# Antibody mutations at the surface of a DUF3572 protein

A single tryptophan, the only one in the target sequence, sits on a helix at the antibody site of the DUF3572 domain-containing protein from Rhizobium cremeum. All structures here are models, and every gain, loss or lack of change is calculated rather than measured.

Target: MKNSNIGVPAEETAVSVLTWLAGEPDMFGRFLALSGTRPDQLRQSIKDPAFLAGMLDFLMAHEPTLLAFCEATGTAPEDVVRASQHYTGPTLGSGEY

Starting antibody Fv: VH: EVQLVESGGGLVQPGKSLKLSCEASGFTFSSYIMHWVRQAPGRGLESVAYINRNGSLTKYADAVKGRFTVSRDNAKNLLFLQMNILKSEDTAMYYCARELPGFDYWGQGTMVTVSS VL: DIQMTQSPSSLPASLGDRVTINCQASQDVSFLLNWYQQKPGKAPKLLIYYADSLEDGVPSRFSGSGSGRDSSFTISSLESEDIGSYYCQQGMWNSFTFGPGTKLEIK

Backbone model:
């Protein structure tokens, strides 16, 4: 997942957002509440592409949060948009995008 | 293959300066947050410094704040640690490490010895 | 500042034993907890991230569990190459703090 120099910046971006957001308890709590994710579901949810897509949408829907992430990590906002597009594409069984 | 190679360690006197380098290869360096971690002889691991992907944000352990500066040159795949006003307690093996998630790749370290 | 402790500090064990190392944080760190192995004379190696996720290439005898303030790391059947020190690390608030380490030795 995290170990390629070829063609998977969206997955690396998603992991970066997850790590950063989870390290911000107030913001993460708000996201979990909006997504309907209970704490006991979290371990399974973070492996789910739909959860990650919702997380990226949460970031993009609230500009101050997006800017805070980008400043903290040095990530370009367009990389977050690209990651969101990656996770919202057509669904084909397993292996989304 | 991901590789991180530290250099620039050595024996220095207290109060002097030293600049460490870490050369990255086998991955897109600019896509990763980078860390310096140190380990005094016989002791545990201690985070020293952090620098975000584009170098716009840095953070430091309290013990080194004001004395150490982390920087990066993404065009040359280099991470640096400028260490000023060195103290005997800075004696340690210094590692560079890549973050995502956790510190998934480490260099072999470069030894810094601060002794009068 | 989040302080980390580990127990035990030293753990002698026999080949084939199940060994467990515990880690405690001074505050809730959710799932942002990692485990590292450091063999003598070598750099640390990531084994477990997000409390219980196994890093690629790490043998399945290694596992992690727990969340919040209490986490544990287990080797299901100790092998000779598992000698070394083990460190937990928290990553809350983008502040990375290591535990003091547990030295694992074969009797």

HC and LC mark heavy- and light-chain residues, numbered sequentially along each chain; unmarked residues belong to the target. Each variant is compared with the parent, the best design so far.

## Contacts along the tryptophan-bearing helix

The first variant is HC p.Leu100Phe + LC p.Glu55Ala. HC Leu100 lies against Glu12, Val15 and Ser16, while LC Glu55 has no stable contact. The pair is predicted to be neutral and is not kept. The phenylalanine covers Glu12 and Val15 but not Ser16, so its bulk seems to add little here.

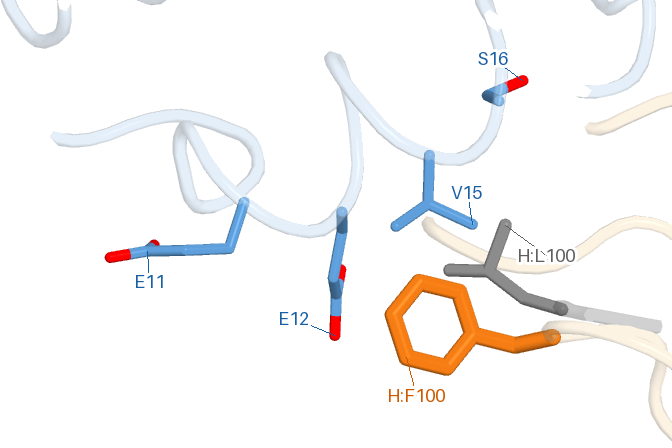
HC p.Leu100Phe beside Glu11, Glu12, Val15 and Ser16, with the old side chain gray, the new one orange and target residues blue. Dashes in these pictures mark polar contacts in a single prediction; the text follows the consensus of the predictions, so the two can differ.

LC p.Met92Ile + p.Trp93Ile alters CDR-L3, where both residues touch Pro25 and the methionine also meets Gly23, to which the tryptophan makes a backbone hydrogen bond. This variant is predicted to strengthen binding and becomes the parent. LC Ile92 stays on Gly23, while LC Ile93 reaches Thr19 and Trp20. A compact hydrophobic side chain may fit this helix face better, although neither mutation is isolated.

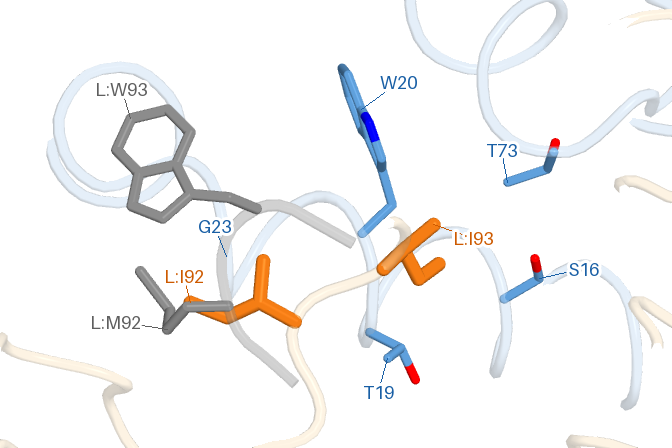
LC p.Trp93Ile + p.Met92Ile near Thr19, Trp20 and Gly23, with the old binder laid onto the new pose.

In HC p.Ile33Arg + LC p.Asp52Gly + LC p.Asp56Glu, the original residues respectively touch Thr73, form a salt bridge with Arg43 and make no stable contact. Binding is predicted to weaken sharply. HC Arg33 hydrogen-bonds to Ser16, which apparently cannot offset the lost salt bridge and Thr73 packing.

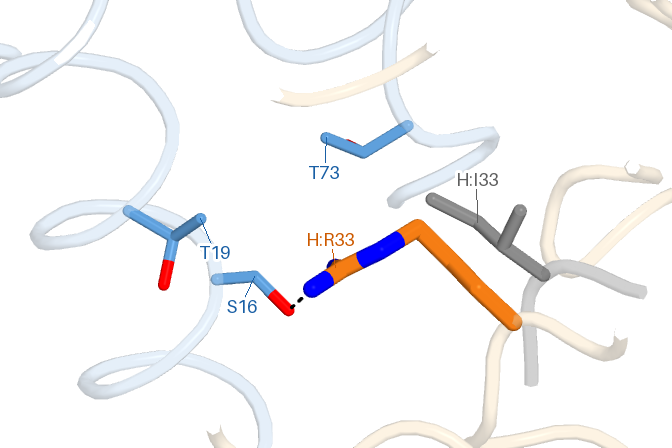
HC p.Ile33Arg with Ser16, Thr19 and Thr73.

HC p.Leu100Ile + LC p.Tyr49Asn + LC p.Ile92Val replaces a leucine on Glu12 and Val15, a framework tyrosine without steady contacts and an isoleucine on Gly23. The predicted effect is neutral, and the parent stands. Both aliphatic replacements retain their partners, suggesting tolerance of small changes in shape.

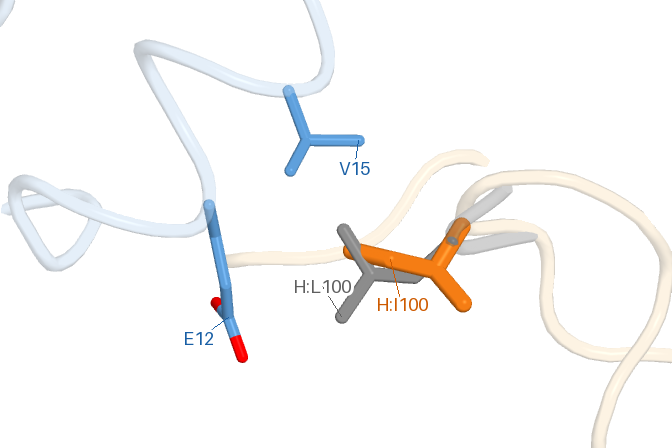
HC p.Leu100Ile with Glu12 and Val15.

## The heavy-chain loops and their light-chain neighbours

HC p.Asn54Ile + p.Leu100Phe + p.Pro101Val changes the residues resting on Gly74, on Glu12 and Val15, and on Val15, respectively. The combination is predicted to be beneficial and is carried forward. HC Ile54 and HC Val101 keep those partners, and HC Phe100 adds Glu11. Because the phenylalanine appeared earlier in a neutral variant, the gain probably involves the other mutations, perhaps through better nonpolar coverage.

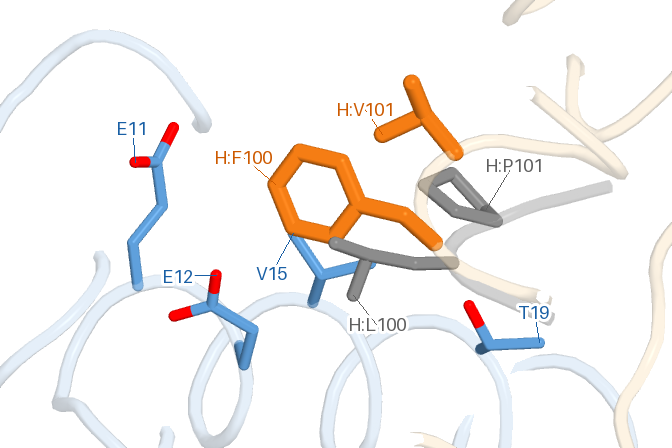
HC p.Leu100Phe + p.Pro101Val with Glu11, Glu12, Val15 and Thr19.

HC p.Tyr50Arg + p.Ile54Phe affects a hydrogen bond to the Ala72 backbone and a contact with Gly74. The variant is predicted to weaken binding. HC Phe54 extends to Thr75, but HC Arg50 only grazes Ala72, and the missing hydrogen bond is a plausible cost.

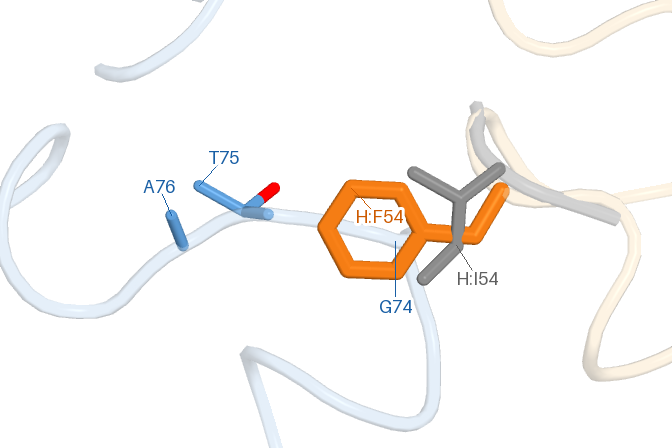
HC p.Ile54Phe with Gly74, Thr75 and Ala76.

Next is HC p.Asn52Ala + LC p.Phe31Asp. The asparagine hydrogen-bonds to the Glu71 backbone and touches Thr73 and Gly74; the phenylalanine lies among Leu18, Leu42, Arg43 and Ile46. The pair is predicted to be strongly deleterious, and no reliable complex emerges. Either removing the hydrogen bond or placing a charge in a largely hydrophobic patch could be responsible.

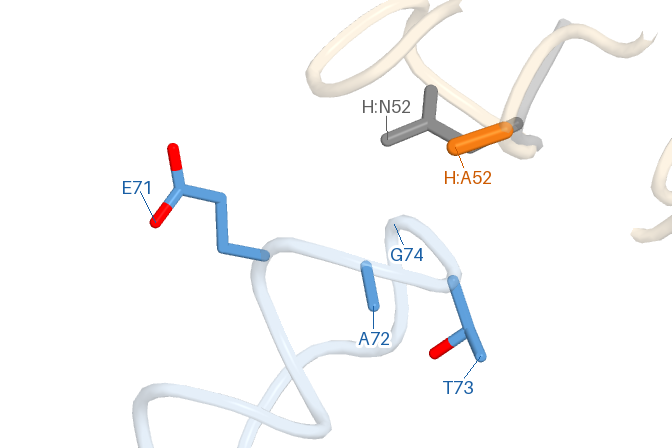
HC p.Asn52Ala with Glu71, Ala72, Thr73 and Gly74.

LC p.Ile92Leu + p.Ile93Phe replaces isoleucines that now touch Ala22 and Gly23, and Ser16, Thr19 and Trp20, respectively. Weaker binding is predicted. LC Leu92 makes only glancing contact, while LC Phe93 keeps Trp20 but shifts toward Ala72 and Thr73. The ring may be too large to sit close along the helix.

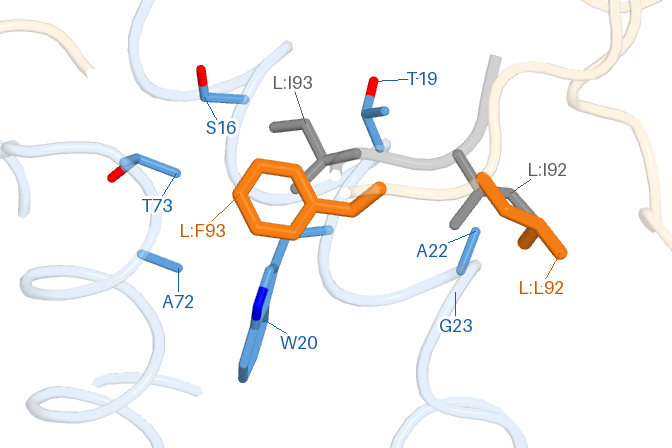
LC p.Ile93Phe + p.Ile92Leu with Ser16, Thr19, Trp20, Ala22, Gly23, Ala72 and Thr73.

## The rim and the hydrophobic patches

HC p.Leu57Tyr + LC p.Ser30Lys changes a leucine on Glu71 and a serine that just brushes Leu42. Predicted binding is essentially unchanged, so neither is retained. The tyrosine meets Ala72 and the lysine Phe28, apparently an even exchange of peripheral contacts.

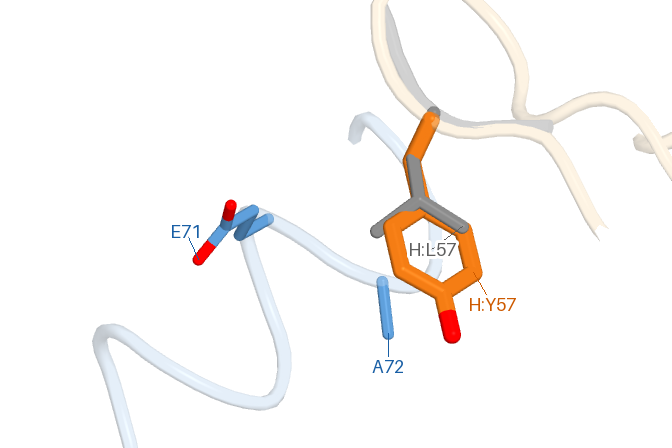
HC p.Leu57Tyr with Glu71 and Ala72.

HC p.Ile54Asp + p.Phe100Tyr + p.Val101Glu alters the contacts with Gly74, with Glu11, Glu12 and Val15, and with Val15, respectively. This variant is predicted to weaken binding greatly. HC Tyr100 trades Glu11 for Lys2, and the acidic residues stay on Gly74 and Val15. Carboxylates probably suit neither surface, both being uncharged and close to target glutamates.

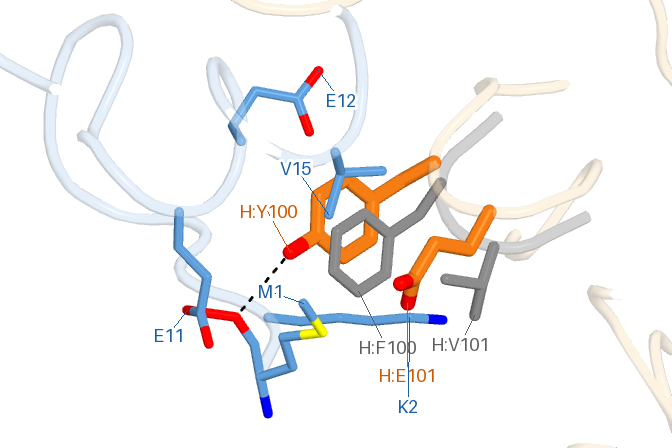
HC p.Phe100Tyr + p.Val101Glu with Lys2, Glu11, Glu12 and Val15.

HC p.Ile33His + HC p.Leu57Trp + LC p.Phe31Trp replaces residues on Thr73, Glu71 and the Leu18 patch, respectively. The set is predicted to be highly deleterious, with no dependable binding mode. Crowding by larger rings is possible, but no contacts are available to test this.

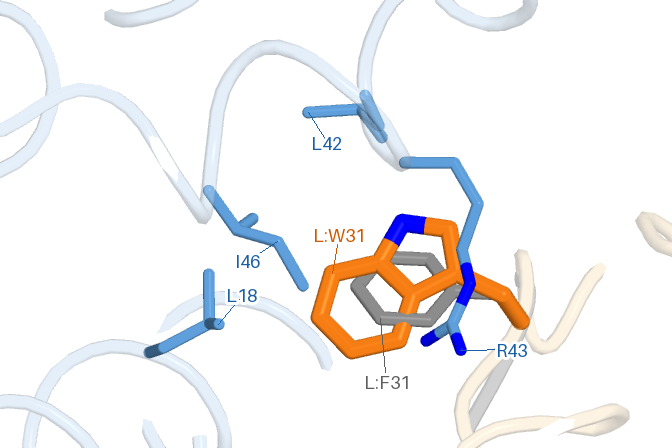
LC p.Phe31Trp with Leu18, Leu42, Arg43 and Ile46.

## CDR-H2 and CDR-L3

In HC p.Ile54Asp + LC p.Ile92Met + LC p.Ile93Phe, the outgoing isoleucines touch Gly74, the Ala22–Gly23 end of the helix, and Ser16, Thr19 and Trp20. The prediction is weaker binding. The aspartate remains on Gly74, while CDR-L3 returns to its starting contacts with Gly23 and Pro25. Leaving the Trp20 face probably contributes, as may the added charge.

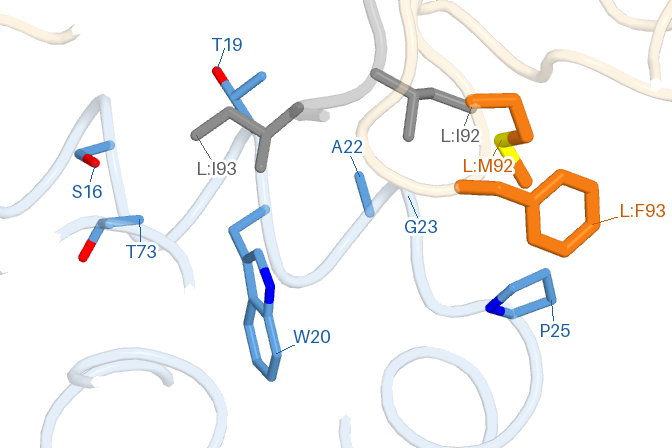
LC p.Ile92Met + p.Ile93Phe with Thr19, Trp20, Gly23 and Pro25.

HC p.Leu57Tyr + LC p.Asn94Pro changes the leucine on Glu71 and an asparagine that skims Ala72. The pair is predicted to strengthen binding and becomes the parent. HC Tyr57 meets Ala72, and LC Pro94 has no stable contact, but LC Ile93 gains Thr73 and a backbone hydrogen bond to Thr19. LC Leu32 also gains Thr19, while HC Ile54 loosens from Gly74. Since the tyrosine was previously part of a neutral variant, the proline may help by shaping CDR-L3.

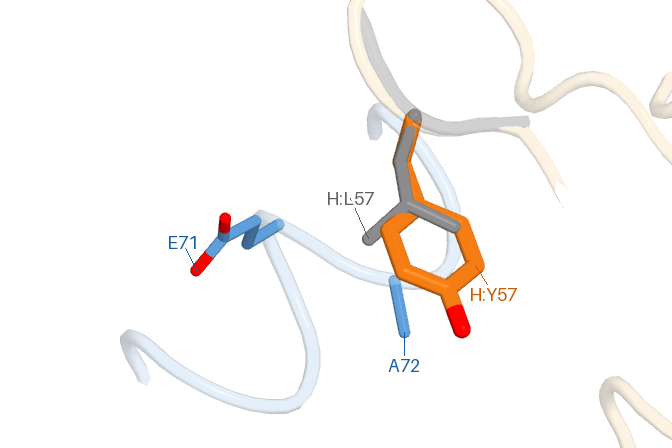
HC p.Leu57Tyr beside Glu71 and Ala72.

## The Thr73 turn and the opposite edge

HC p.Asn52Phe + p.Ile54His replaces the asparagine bonded to Glu71 and an isoleucine now only grazing Gly74. A large loss of binding is predicted, and the model finds no credible pose. Phenylalanine cannot supply the hydrogen bond, which may explain the loss.

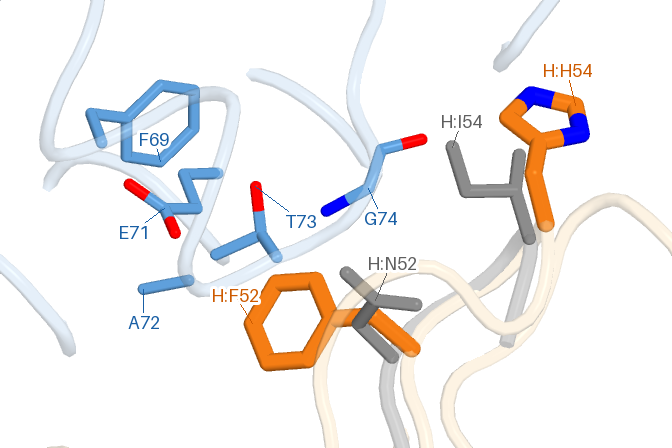
HC p.Asn52Phe + p.Ile54His near Glu71, Thr73 and Gly74, with the variant laid onto the parent's pose.

HC p.Ile33Pro + LC p.Leu32Pro changes residues on Thr73 and on Thr19 and Ala22, respectively. This pair is predicted to be severely deleterious. The antibody docks differently, with HC Pro33 on Thr19 and LC Pro32 on Pro25, perhaps because the prolines distort their loops.

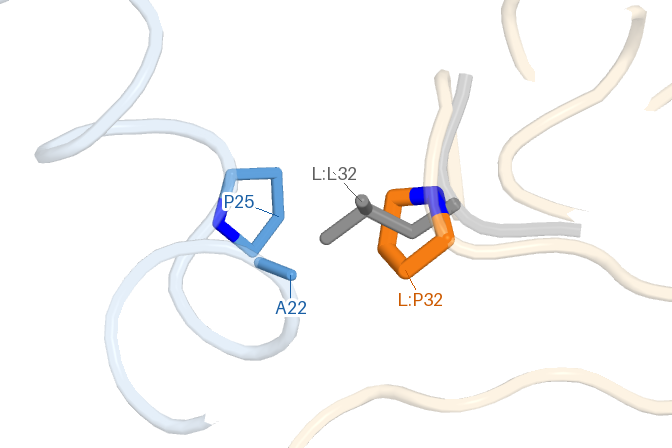
LC p.Leu32Pro with Ala22 and Pro25, the old binder laid onto the new pose.

HC p.Arg53Ser + LC p.Ile92Trp follows. The arginine hydrogen-bonds to Ser16 and Thr75, pairs backbones with Thr73 and touches Val8 and Gly74; the isoleucine covers Ala22 and Gly23. Predicted binding weakens drastically, and no trustworthy pose remains. Serine is probably too short to span the arginine's partners, and tryptophan may crowd the helix end.

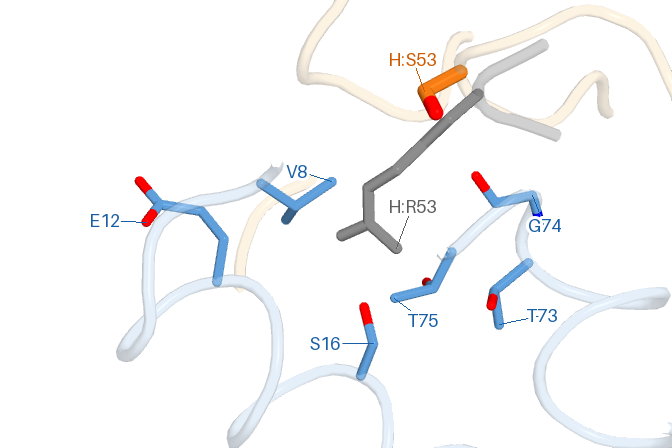
HC p.Arg53Ser near Val8, Ser16, Thr73 and Thr75, with the variant laid onto the parent's pose.

HC p.Asn52Asp + LC p.Gly91Met alters the hydrogen-bond donor to Glu71 and a glycine at the fringe of Thr19. The variant is predicted to weaken binding markedly. HC Asp52 still touches Thr73 and Gly74 but cannot donate to a backbone carbonyl. LC Met91 gains no firm contact, and LC Ile93 loses its bond to Thr19, so both mutations may contribute.

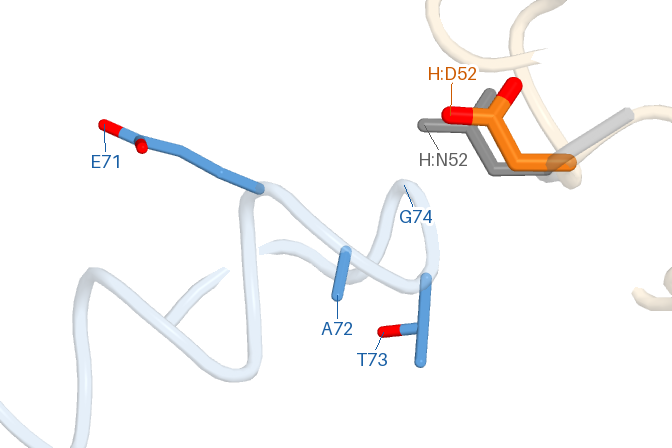
HC p.Asn52Asp with Glu71, Ala72, Thr73 and Gly74.

HC p.Asn52Tyr + LC p.Phe31Lys again changes the asparagine at Glu71 and the ring in the Leu18 patch. The predicted effect is strongly deleterious, with no reliable placement of the antibody. Tyrosine may be too bulky for the turn, and lysine would bring a charge against hydrophobic residues and Arg43.

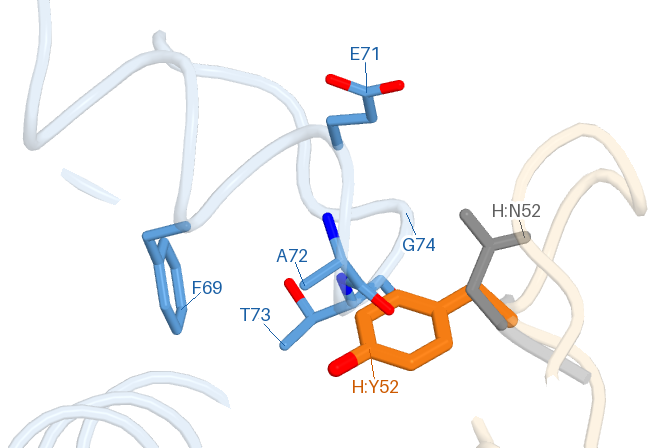
HC p.Asn52Tyr near Phe69, Glu71, Thr73 and Gly74, with the variant laid onto the parent's pose.

## What the target wants from a binder

The best design carries HC p.Asn54Ile + p.Leu57Tyr + p.Leu100Phe + p.Pro101Val and LC p.Met92Ile + p.Trp93Ile + p.Asn94Pro. It is predicted, with a confidently modelled interface, to bind far better than the starting antibody.

Final Fv: VH: EVQLVESGGGLVQPGKSLKLSCEASGFTFSSYIMHWVRQAPGRGLESVAYINRIGSYTKYADAVKGRFTVSRDNAKNLLFLQMNILKSEDTAMYYCAREFVGFDYWGQGTMVTVSS VL: DIQMTQSPSSLPASLGDRVTINCQASQDVSFLLNWYQQKPGKAPKLLIYYADSLEDGVPSRFSGSGSGRDSSFTISSLESEDIGSYYCQQGIIPSFTFGPGTKLEIK

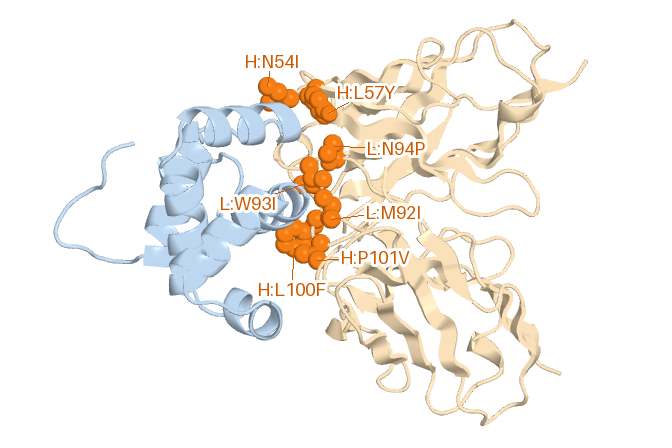
The final complex, with the target pale blue, the binder pale orange and side chains that differ from the start as orange spheres.

At the Glu71–Thr75 turn, the predictions favor hydrogen bonds from HC Tyr50, HC Asn52 and HC Arg53, with HC Ile33 against Thr73. Along the helix they favor hydrophobic side chains at HC 100 and 101 over Val15, and compact branched ones at LC 92 and 93, supported perhaps by LC Pro94. The Leu18, Leu42 and Ile46 patch appears to suit LC Phe31, with LC Asp52 pairing with Arg43 nearby.

The predictions argue against replacing HC Asn52, placing charge at LC 31 or acids at HC 54 and 101, and introducing large rings at LC 92 and 93 or prolines at HC 33 and LC 32. Because every variant combines mutations, these preferences for individual positions remain inferences.